Mutating a nanobody against a fish pyrin domain-containing protein

The target was a pyrin domain-containing protein from Cyprinodon variegatus.

Target sequence: MYSEENLSDFMDELTDDEFRRFKWHLKKETWNNIPPIKQAQLDKCDRLDTVDLMVQKYQLSGAATVMGIILEKQSRNDLINQTVSNLSPTRPI

Starting nanobody, numbered sequentially along its chain: QVQLVESGGGLVQPGRSLRLSCAASGYTGIIPLMAWYRQAPGKQRELVASIGRRGKTNYADSVKGRFTISRDNGKNTVYLQMNSLKPEDTAVYYCNVLFLDYWGQGTQVTVSS

Here is the predicted structure of the unmutated complex.
Amino acid sequence: MYSEENLSDFMDELTDDEFRRFKWHLKKETWNNIPPIKQAQLDKCDRLDTVDLMVQKYQLSGAATVMGIILEKQSRNDLINQTVSNLSPTRPI
Amino acid sequence: QVQLVESGGGLVQPGRSLRLSCAASGYTGIIPLMAWYRQAPGKQRELVASIGRRGKTNYADSVKGRFTISRDNGKNTVYLQMNSLKPEDTAVYYCNVLFLDYWGQGTQVTVSS
């Protein structure tokens, strides 16, 4: 359903701070028993390099899924920056 | 979680216009990329247009010059202005936040005489 152009457009819409935090989440993400992309690979990556690595690692559909997972985490991180978030894991429904 | 509500569809004659709206809720901050898709009977769902938070747009070739996507970042709302409608534009139209697996019910657009 999604294309590499969609992934690239998404990355282009991130601010530099959002992209840095995206890469921070990406190095921690284990998805479908595939280990995360390593820090050393990501440190050298711009936005397009990051799309290429994700597609190589997870294939196109997996890359799109992982982008969605990280987008959700970034949204919740904005809510959780308050001290009221005691950081209990929340189950998605 | 993100909820999407589409509206603005209807039955119109060829050559007329419709404006679709989609309100997204349950997302904190500005959604980076929003899109409209459509699905005609017996066909796969296809991308119609997308728009980023800074206003960069992409359109399917079949709608370029006739449709205009826009958004209101303060409300996380996306619009699709559909001019010069043709019978082949008949479909259920869905909005989507790219990469999130949340779809609304869609809004039916029917173009026939």
């Amino acid at each position: 359903m999604y294309s590499e152009e969609n992934l690239s457009d998404f990355m282009d819409e991130l601010t530099d701070d959002e992209f840095r935090r995206f890469k921070w989440h990406l190095k921690k993400e284990t998805w479908n028993n595939i280990p995360p992309i390593k820090q050393a690979q990501l440190d050298k990556c711009d936005r397009l390099d990051t799309v290429d690595l994700m597609v190589q690692k997870y294939q196109l559909s997996g890359a799109a899924t992982v982008m969605g997972i990280i987008l959700e985490k970034q949204s919740r991180n904005d809510l959780i920056n308050q001290t009221v978030s005691n950081l209990s894991p929340t189950r998605p429904i | 979680q993100v909820q999407l509500v589409e509206s603005g569809g209807g039955l119109v004659q060829p050559g007329r216009s419709l404006r679709l709206s989609c309100a997204a809720s349950g997302y904190t901050g500005i959604i980076p990329l929003m899109a409209w898709y459509r699905q005609a009977p017996g066909k796969q769902r296809e991308l119609v247009a997308s728009i980023g938070r800074r206003g960069k747009t992409n359109y399917a070739d079949s709608v370029k010059g006739r449709f205009t996507i826009s958004r209101d970042n303060g409300k996380n709302t996306v619009y699709l202005q559909m001019n010069s409608l043709k019978p082949e534009d008949t479909a259920v139209y869905y909005c989507n936040v790219l990469f999130l697996d949340y779809w609304g019910q869609g809004t039916q657009v029917t173009v026939s005489s």

All structures and effects on binding described here were predicted by computer, not measured in the laboratory.

The first mutant, Tyr27Arg + Leu98Lys + Leu100Phe, altered the binding loops CDR1 and CDR3 and was predicted to be deleterious. In the starting nanobody, Tyr27 lay against target Leu71 and Ser75, Leu98 against target Tyr2 and Asn6, and Leu100 against target Leu71 and Glu72. The mutant could not be placed reliably on the target. Positive charges may have suited these partly hydrophobic surfaces poorly, but no single mutation could be blamed. The starting design remained the current lead.

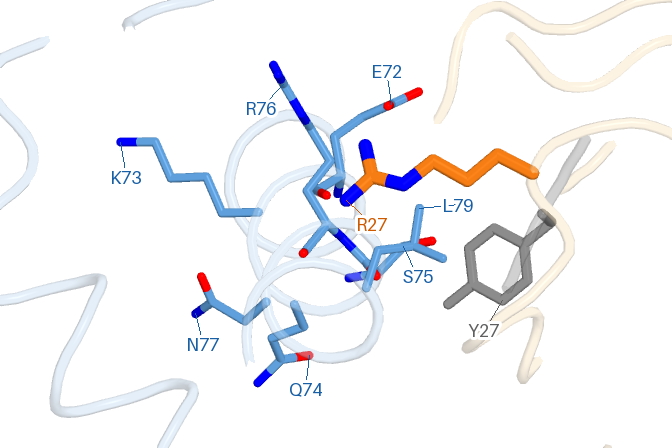
Tyr27Arg is overlaid on the starting pose near target Ser75 and Leu79, with the old side chain gray, the new one orange and target residues blue. Only one of the repeated predictions is pictured each time, with dashes for its possible hydrogen bonds; a bond that most other predictions lack is treated as absent in the text.

Asn58Arg, in CDR2, was predicted to be strongly beneficial. The asparagine had made a hydrogen bond to target Asp9, whereas arginine formed a salt bridge with it and also rested against target Glu5. These acidic residues sat one helical turn apart, an arrangement that probably suited a long, positively charged side chain. Although binder Leu98 lost contact with target Asn6, this mutant became the current lead.

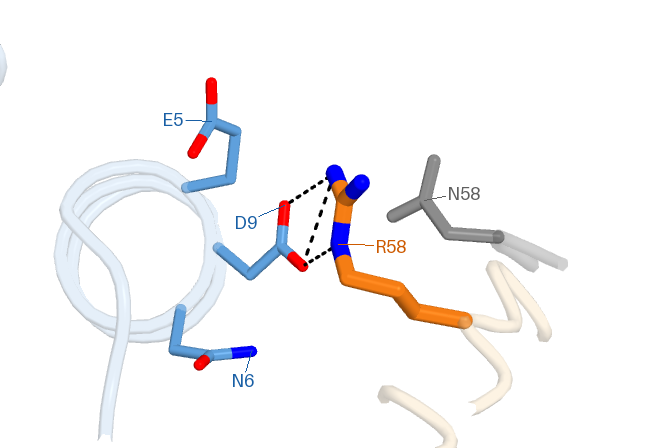
Asn58Arg is shown beside target Glu5, Asn6 and Asp9.

In CDR3, Phe99Val was predicted to be deleterious. The phenylalanine ring had nestled among target Tyr2, Asn6, Leu7, Phe10, Ala64 and Met67, while valine reached only Phe10, Met67 and Gly68. Binder Tyr37 also lost its hydrogen bond to target Tyr2. Valine preserved the hydrophobic character of the position but was apparently too small to fill the pocket.

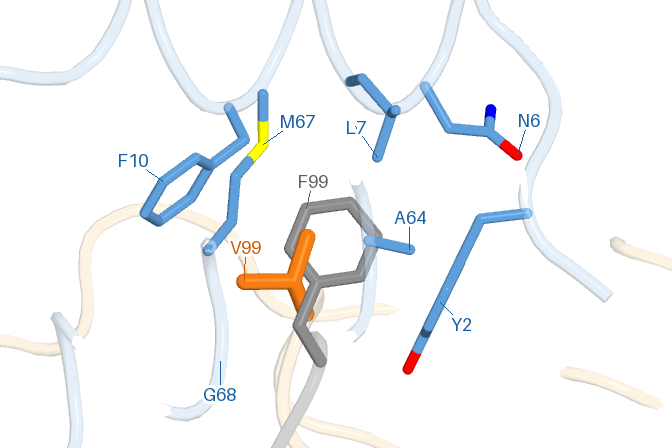
Phe99Val is shown among target Tyr2, Leu7, Phe10, Met67 and Gly68.

The neighboring mutation Leu98His was predicted to be highly deleterious. Leucine had touched target Tyr2, and histidine kept that contact while adding Asn6. Elsewhere, binder Tyr27 and Pro32 gained hydrophobic contacts, but Pro32 and Leu33 parted from target Glu13, and the Tyr37 hydrogen bond disappeared. The more polar, rigid ring may have disturbed the wider fit by more than its added contact was worth.

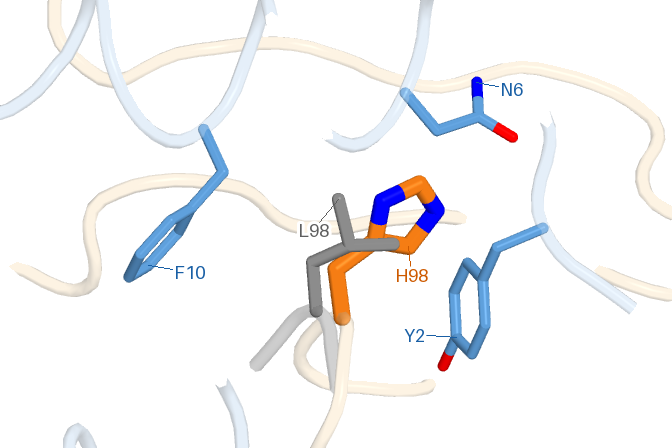
Leu98His appears with target Tyr2, Asn6 and Phe10.

Arg53Tyr, in CDR2, was predicted to be neutral and was not kept. The salt bridge from arginine to target Glu18 vanished and the nanobody shifted, but the backbone at position 53 still made its hydrogen bond to target Glu13. This suggested that the salt bridge was dispensable, as exposed ion pairs often are because water competes for both partners.

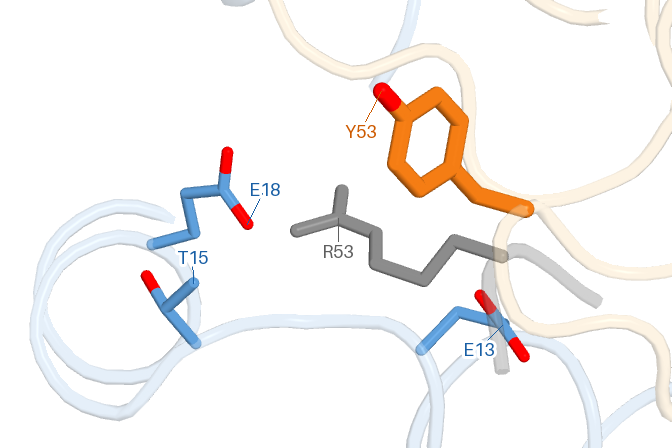
Arg53Tyr is drawn with target Glu13, Thr15 and Glu18.

Pro32Tyr + Phe99Tyr + Leu100Trp enlarged side chains in CDR1 and CDR3, with a strongly deleterious predicted effect. Where proline had met only target Glu13, Tyr32 also reached Phe10, Leu14, Glu18 and Leu71. Tyr99 made a hydrogen bond to the backbone of target Asn6 but lost Tyr2 and Met67, and Trp100 kept target Glu72 but lost Leu71. The nanobody moved, separating its Tyr37 and Leu47 from target Tyr2. Together, the larger residues may have prevented it from seating as before.

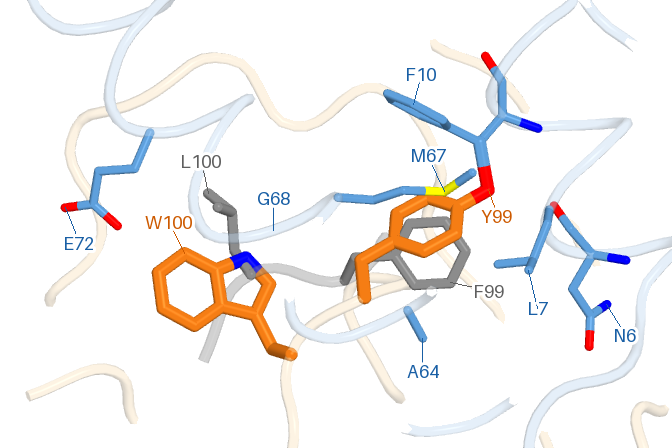
Phe99Tyr + Leu100Trp is shown with target Asn6, Phe10, Met67 and Glu72.

Gly26Tyr + Leu33His + Arg53Asp, spanning CDR1 and CDR2, was predicted to be severely deleterious. In the current lead, Gly26 grazed target Leu79, Leu33 lay across target Asp9, Phe10 and Glu13, and Arg53 paired with target Glu18. No dependable model of the new complex emerged. Repulsion between Asp53 and the target glutamates was one plausible cause, and loss of the leucine's hydrophobic packing another.

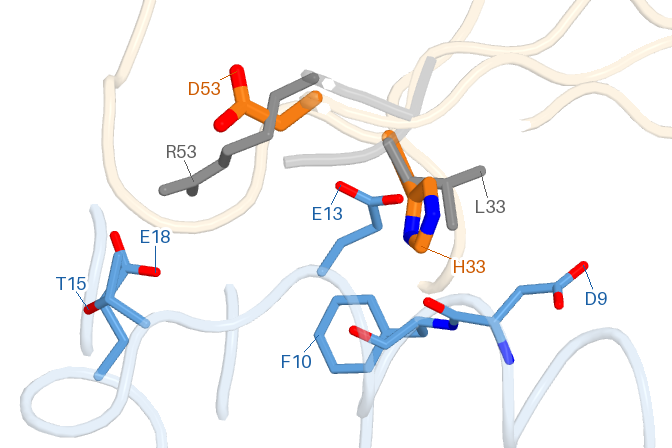
Leu33His + Arg53Asp is overlaid on the earlier pose beside target Asp9, Phe10, Glu13 and Glu18.

For Arg58Val + Phe99Arg + Leu100Lys, in CDR2 and CDR3, the prediction was strongly deleterious. The mutant's position on the target was uncertain, so only the old contacts offered clues. Valine could not maintain the salt bridge to target Asp9, and charged groups replaced the hydrophobic ones that had covered target Phe10, Met67 and Leu71. Burying an unpaired charge is generally costly and may have contributed.

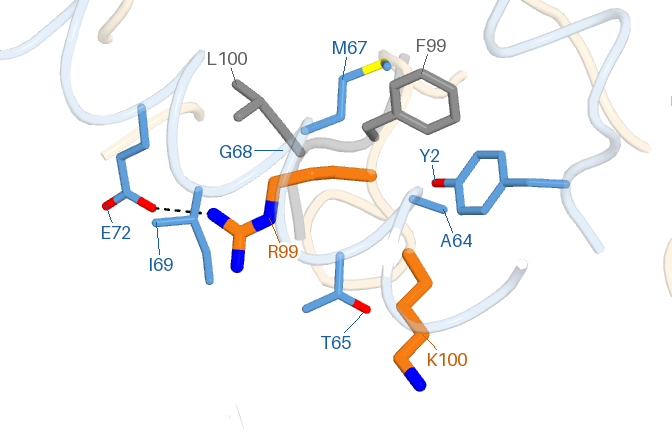
Phe99Arg + Leu100Lys appears near target Tyr2, Ala64, Met67 and Glu72.

The single CDR2 mutation Arg58Ile was predicted to be highly deleterious. It too yielded no trustworthy binding pose. Branched and uncharged, isoleucine could not reproduce arginine's salt bridge to target Asp9 and had less reach toward Glu5. The result supported the inference that this acidic patch favored a long, positive partner over a hydrophobic one.

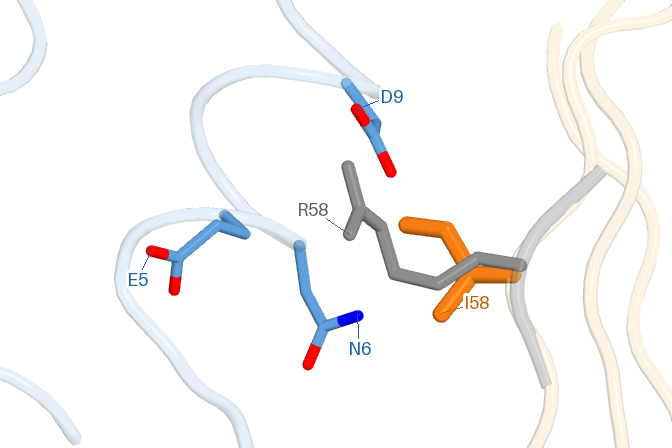
Arg58Ile is superimposed on the earlier pose next to target Glu5, Asn6 and Asp9.

Leu98Glu, in CDR3, had a deleterious predicted effect. Leucine's packing against target Tyr2 gave way to glancing contacts with Tyr2, Asn6 and Leu71. As with histidine here, new contacts formed in CDR1, but binder Pro32 and Leu33 left target Glu13 and binder Tyr37 lost its hydrogen bond. Both results suggested that a nonpolar residue suited position 98 better.

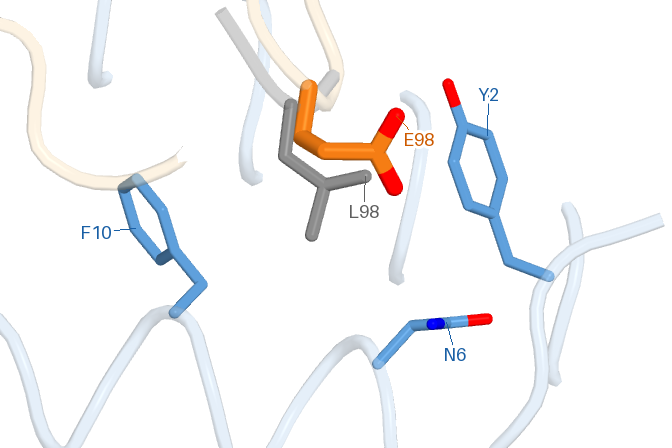
Leu98Glu is shown with target Tyr2, Asn6 and Phe10.

Arg54Lys, in CDR2, was predicted to be neutral, so arginine stayed. It had formed a salt bridge with target Glu13 and a hydrogen bond to the backbone of target Asp12, whereas lysine merely brushed Glu13. Those polar bonds apparently contributed little, although the retained positive charge may still have mattered near this acidic surface.

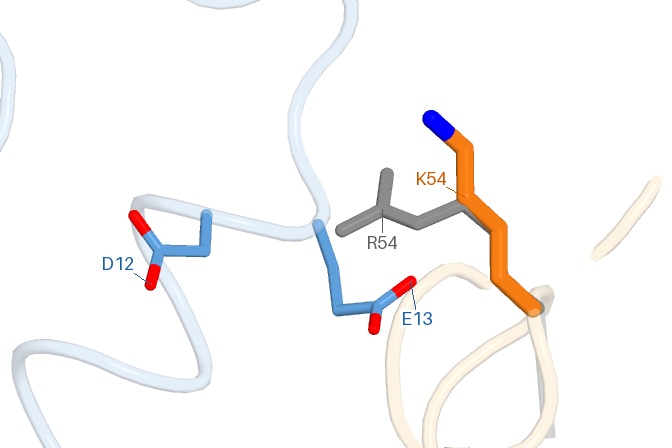
Arg54Lys is drawn beside target Asp12 and Glu13.

The CDR3 mutant Phe99Ala was predicted to be deleterious. Of the pocket that had surrounded the ring, alanine's methyl group touched only target Met67. The nanobody shifted, and its Tyr37 and Leu47 lost their hold on target Tyr2. As with valine, an underfilled pocket was the likely explanation.

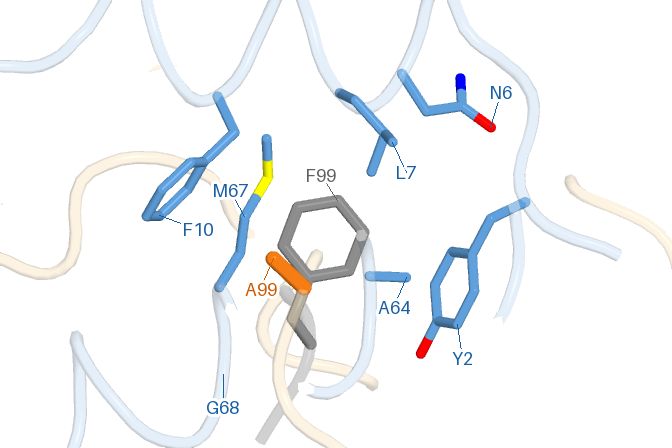
Phe99Ala appears among target Tyr2, Leu7, Phe10, Ala64 and Met67.

In CDR1, Pro32Trp was predicted to be beneficial. Proline had rested against target Glu13, which tryptophan only skimmed, so the local contacts did not explain the gain. The nanobody did reposition, bringing its Tyr27 against target Asp78 and Leu79, and replacing a constrained proline may have helped by letting the loop settle differently. This mutant, carrying Pro32Trp + Asn58Arg, became the current lead.

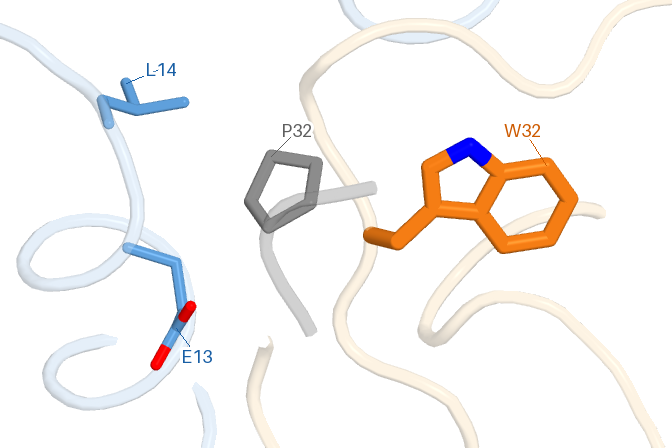
Pro32Trp is shown near target Glu13 and Leu14.

Gly29Phe + Arg53Asn + Arg58Lys, in CDR1 and CDR2, was predicted to be strongly deleterious. Phe29, like the glycine before it, found no stable partner. Asn53 kept the backbone hydrogen bond to target Glu13 but lacked arginine's salt bridges to Glu13 and Glu18, while Lys58 formed salt bridges with target Glu5 and Asp9. The pose changed, and binder Tyr37 and Leu47 no longer pressed against target Tyr2. Charge pairing at position 58 was thus no guarantee of a good overall fit, though the individual effects could not be separated.

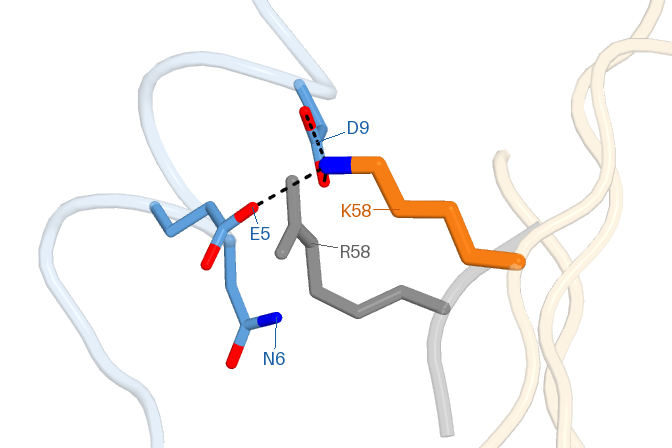
Arg58Lys is drawn with target Glu5, Asn6 and Asp9.

Gly26Leu + Gly29Phe + Arg53Ser, in the same loops, was predicted to be beneficial. Leu26 made no consistent contact, but Phe29 now lay against target Leu71, Glu72 and Ser75. Ser53 gave up the salt bridges while hydrogen bonding to target Glu13 through both backbone and side chain. In the altered pose, binder Ile31 gained target Phe10 and Glu13, and binder Tyr102 gained target Glu72, while Tyr27 withdrew from target Ser75, Asp78 and Leu79. Since Phe29 had gone unused in the previous mutant, its packing seemed to depend on the accompanying changes. All three mutations passed into the current lead.

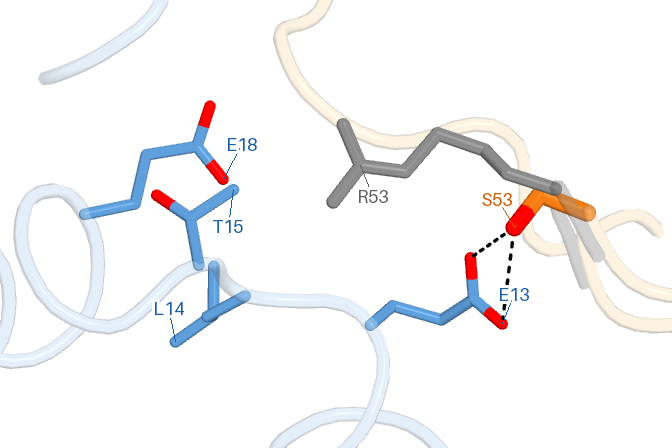
Arg53Ser appears beside target Glu13, Leu14, Thr15 and Glu18.

Ser53Leu, in CDR2, was predicted to be severely deleterious. The backbone hydrogen bond to target Glu13 survived, but leucine had no hydroxyl to supply the side-chain bond. The nanobody moved, bringing its Trp32 onto target Phe10, Leu14 and Glu18 while its Ile30 and Ile31 lost contacts. A small polar residue apparently suited this particular lead, although the neutral prediction for tyrosine in an earlier one argued against a general rule.

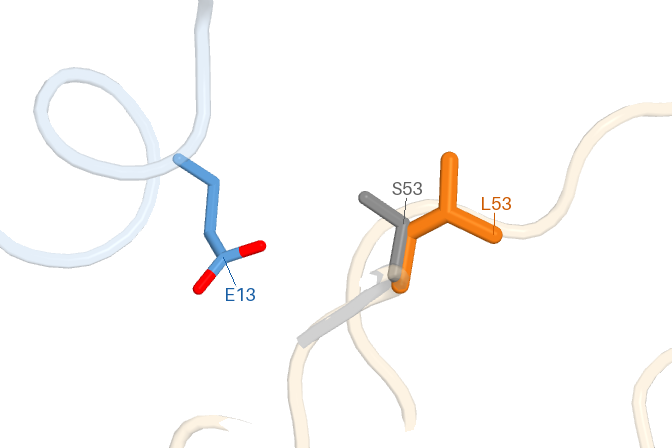
Ser53Leu is shown at target Glu13, with the earlier binder overlaid on the new pose.

Phe99Val, in CDR3, was tried again in the current lead and was predicted to be deleterious. Valine touched target Phe10, Ala64, Met67 and Gly68 and gained a backbone hydrogen bond to Tyr2, but lost the ring's packing against Tyr2, Asn6 and Leu7. The preference for phenylalanine thus held in both backgrounds, probably because it filled the pocket more completely.

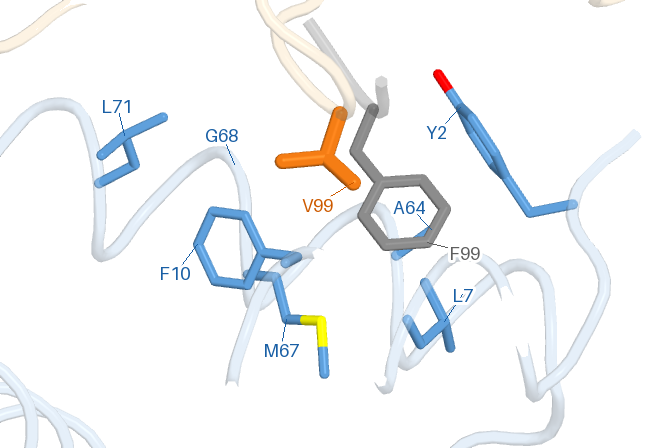
Phe99Val is drawn among target Tyr2, Leu7, Phe10, Ala64, Met67 and Gly68.

The best design overall carried Gly26Leu + Gly29Phe + Pro32Trp + Arg53Ser + Asn58Arg. Together these mutations were predicted to be strongly beneficial relative to the start, and the interface was modelled with confidence.

Final sequence: QVQLVESGGGLVQPGRSLRLSCAASLYTFIIWLMAWYRQAPGKQRELVASIGSRGKTRYADSVKGRFTISRDNGKNTVYLQMNSLKPEDTAVYYCNVLFLDYWGQGTQVTVSS

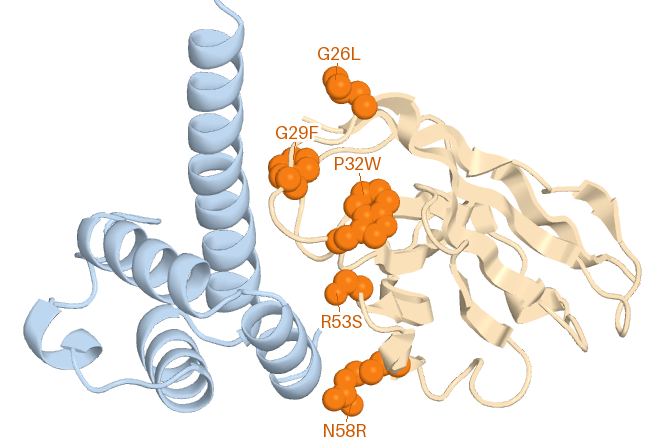
The whole final complex is shown with the target pale blue, the binder pale orange and side chains that differ from the start as orange spheres.

The predictions favored a binder with a hydrophobic center and a positively charged edge. At the center, Phe99 filled the pocket around target Leu7, Phe10, Ala64 and Met67, flanked by leucines at 98 and 100, while framework Tyr37 and Leu47 held target Tyr2. In CDR1, hydrophobic Phe29, Ile30, Ile31 and Leu33 covered the helical surface around target Phe10, Leu71 and Ser75, and tryptophan was preferred to proline at 32 despite little direct contact. At the edge, Lys56 and Arg58 paired with target Asp9, with Asn58Arg giving the largest predicted gain of any single mutation. Nearby, position 53 bonded to target Glu13 through its backbone and needed no charge, with serine much preferred to leucine in the final setting.

The predictions disfavored shrinking Phe99, placing histidine or glutamate at 98, and making position 58 hydrophobic. Combinations that put positive charges into CDR3 or crowded positions 32, 99 and 100 with larger rings also fared poorly, as did many mutants that gained new contacts while loosening the framework's hold on target Tyr2.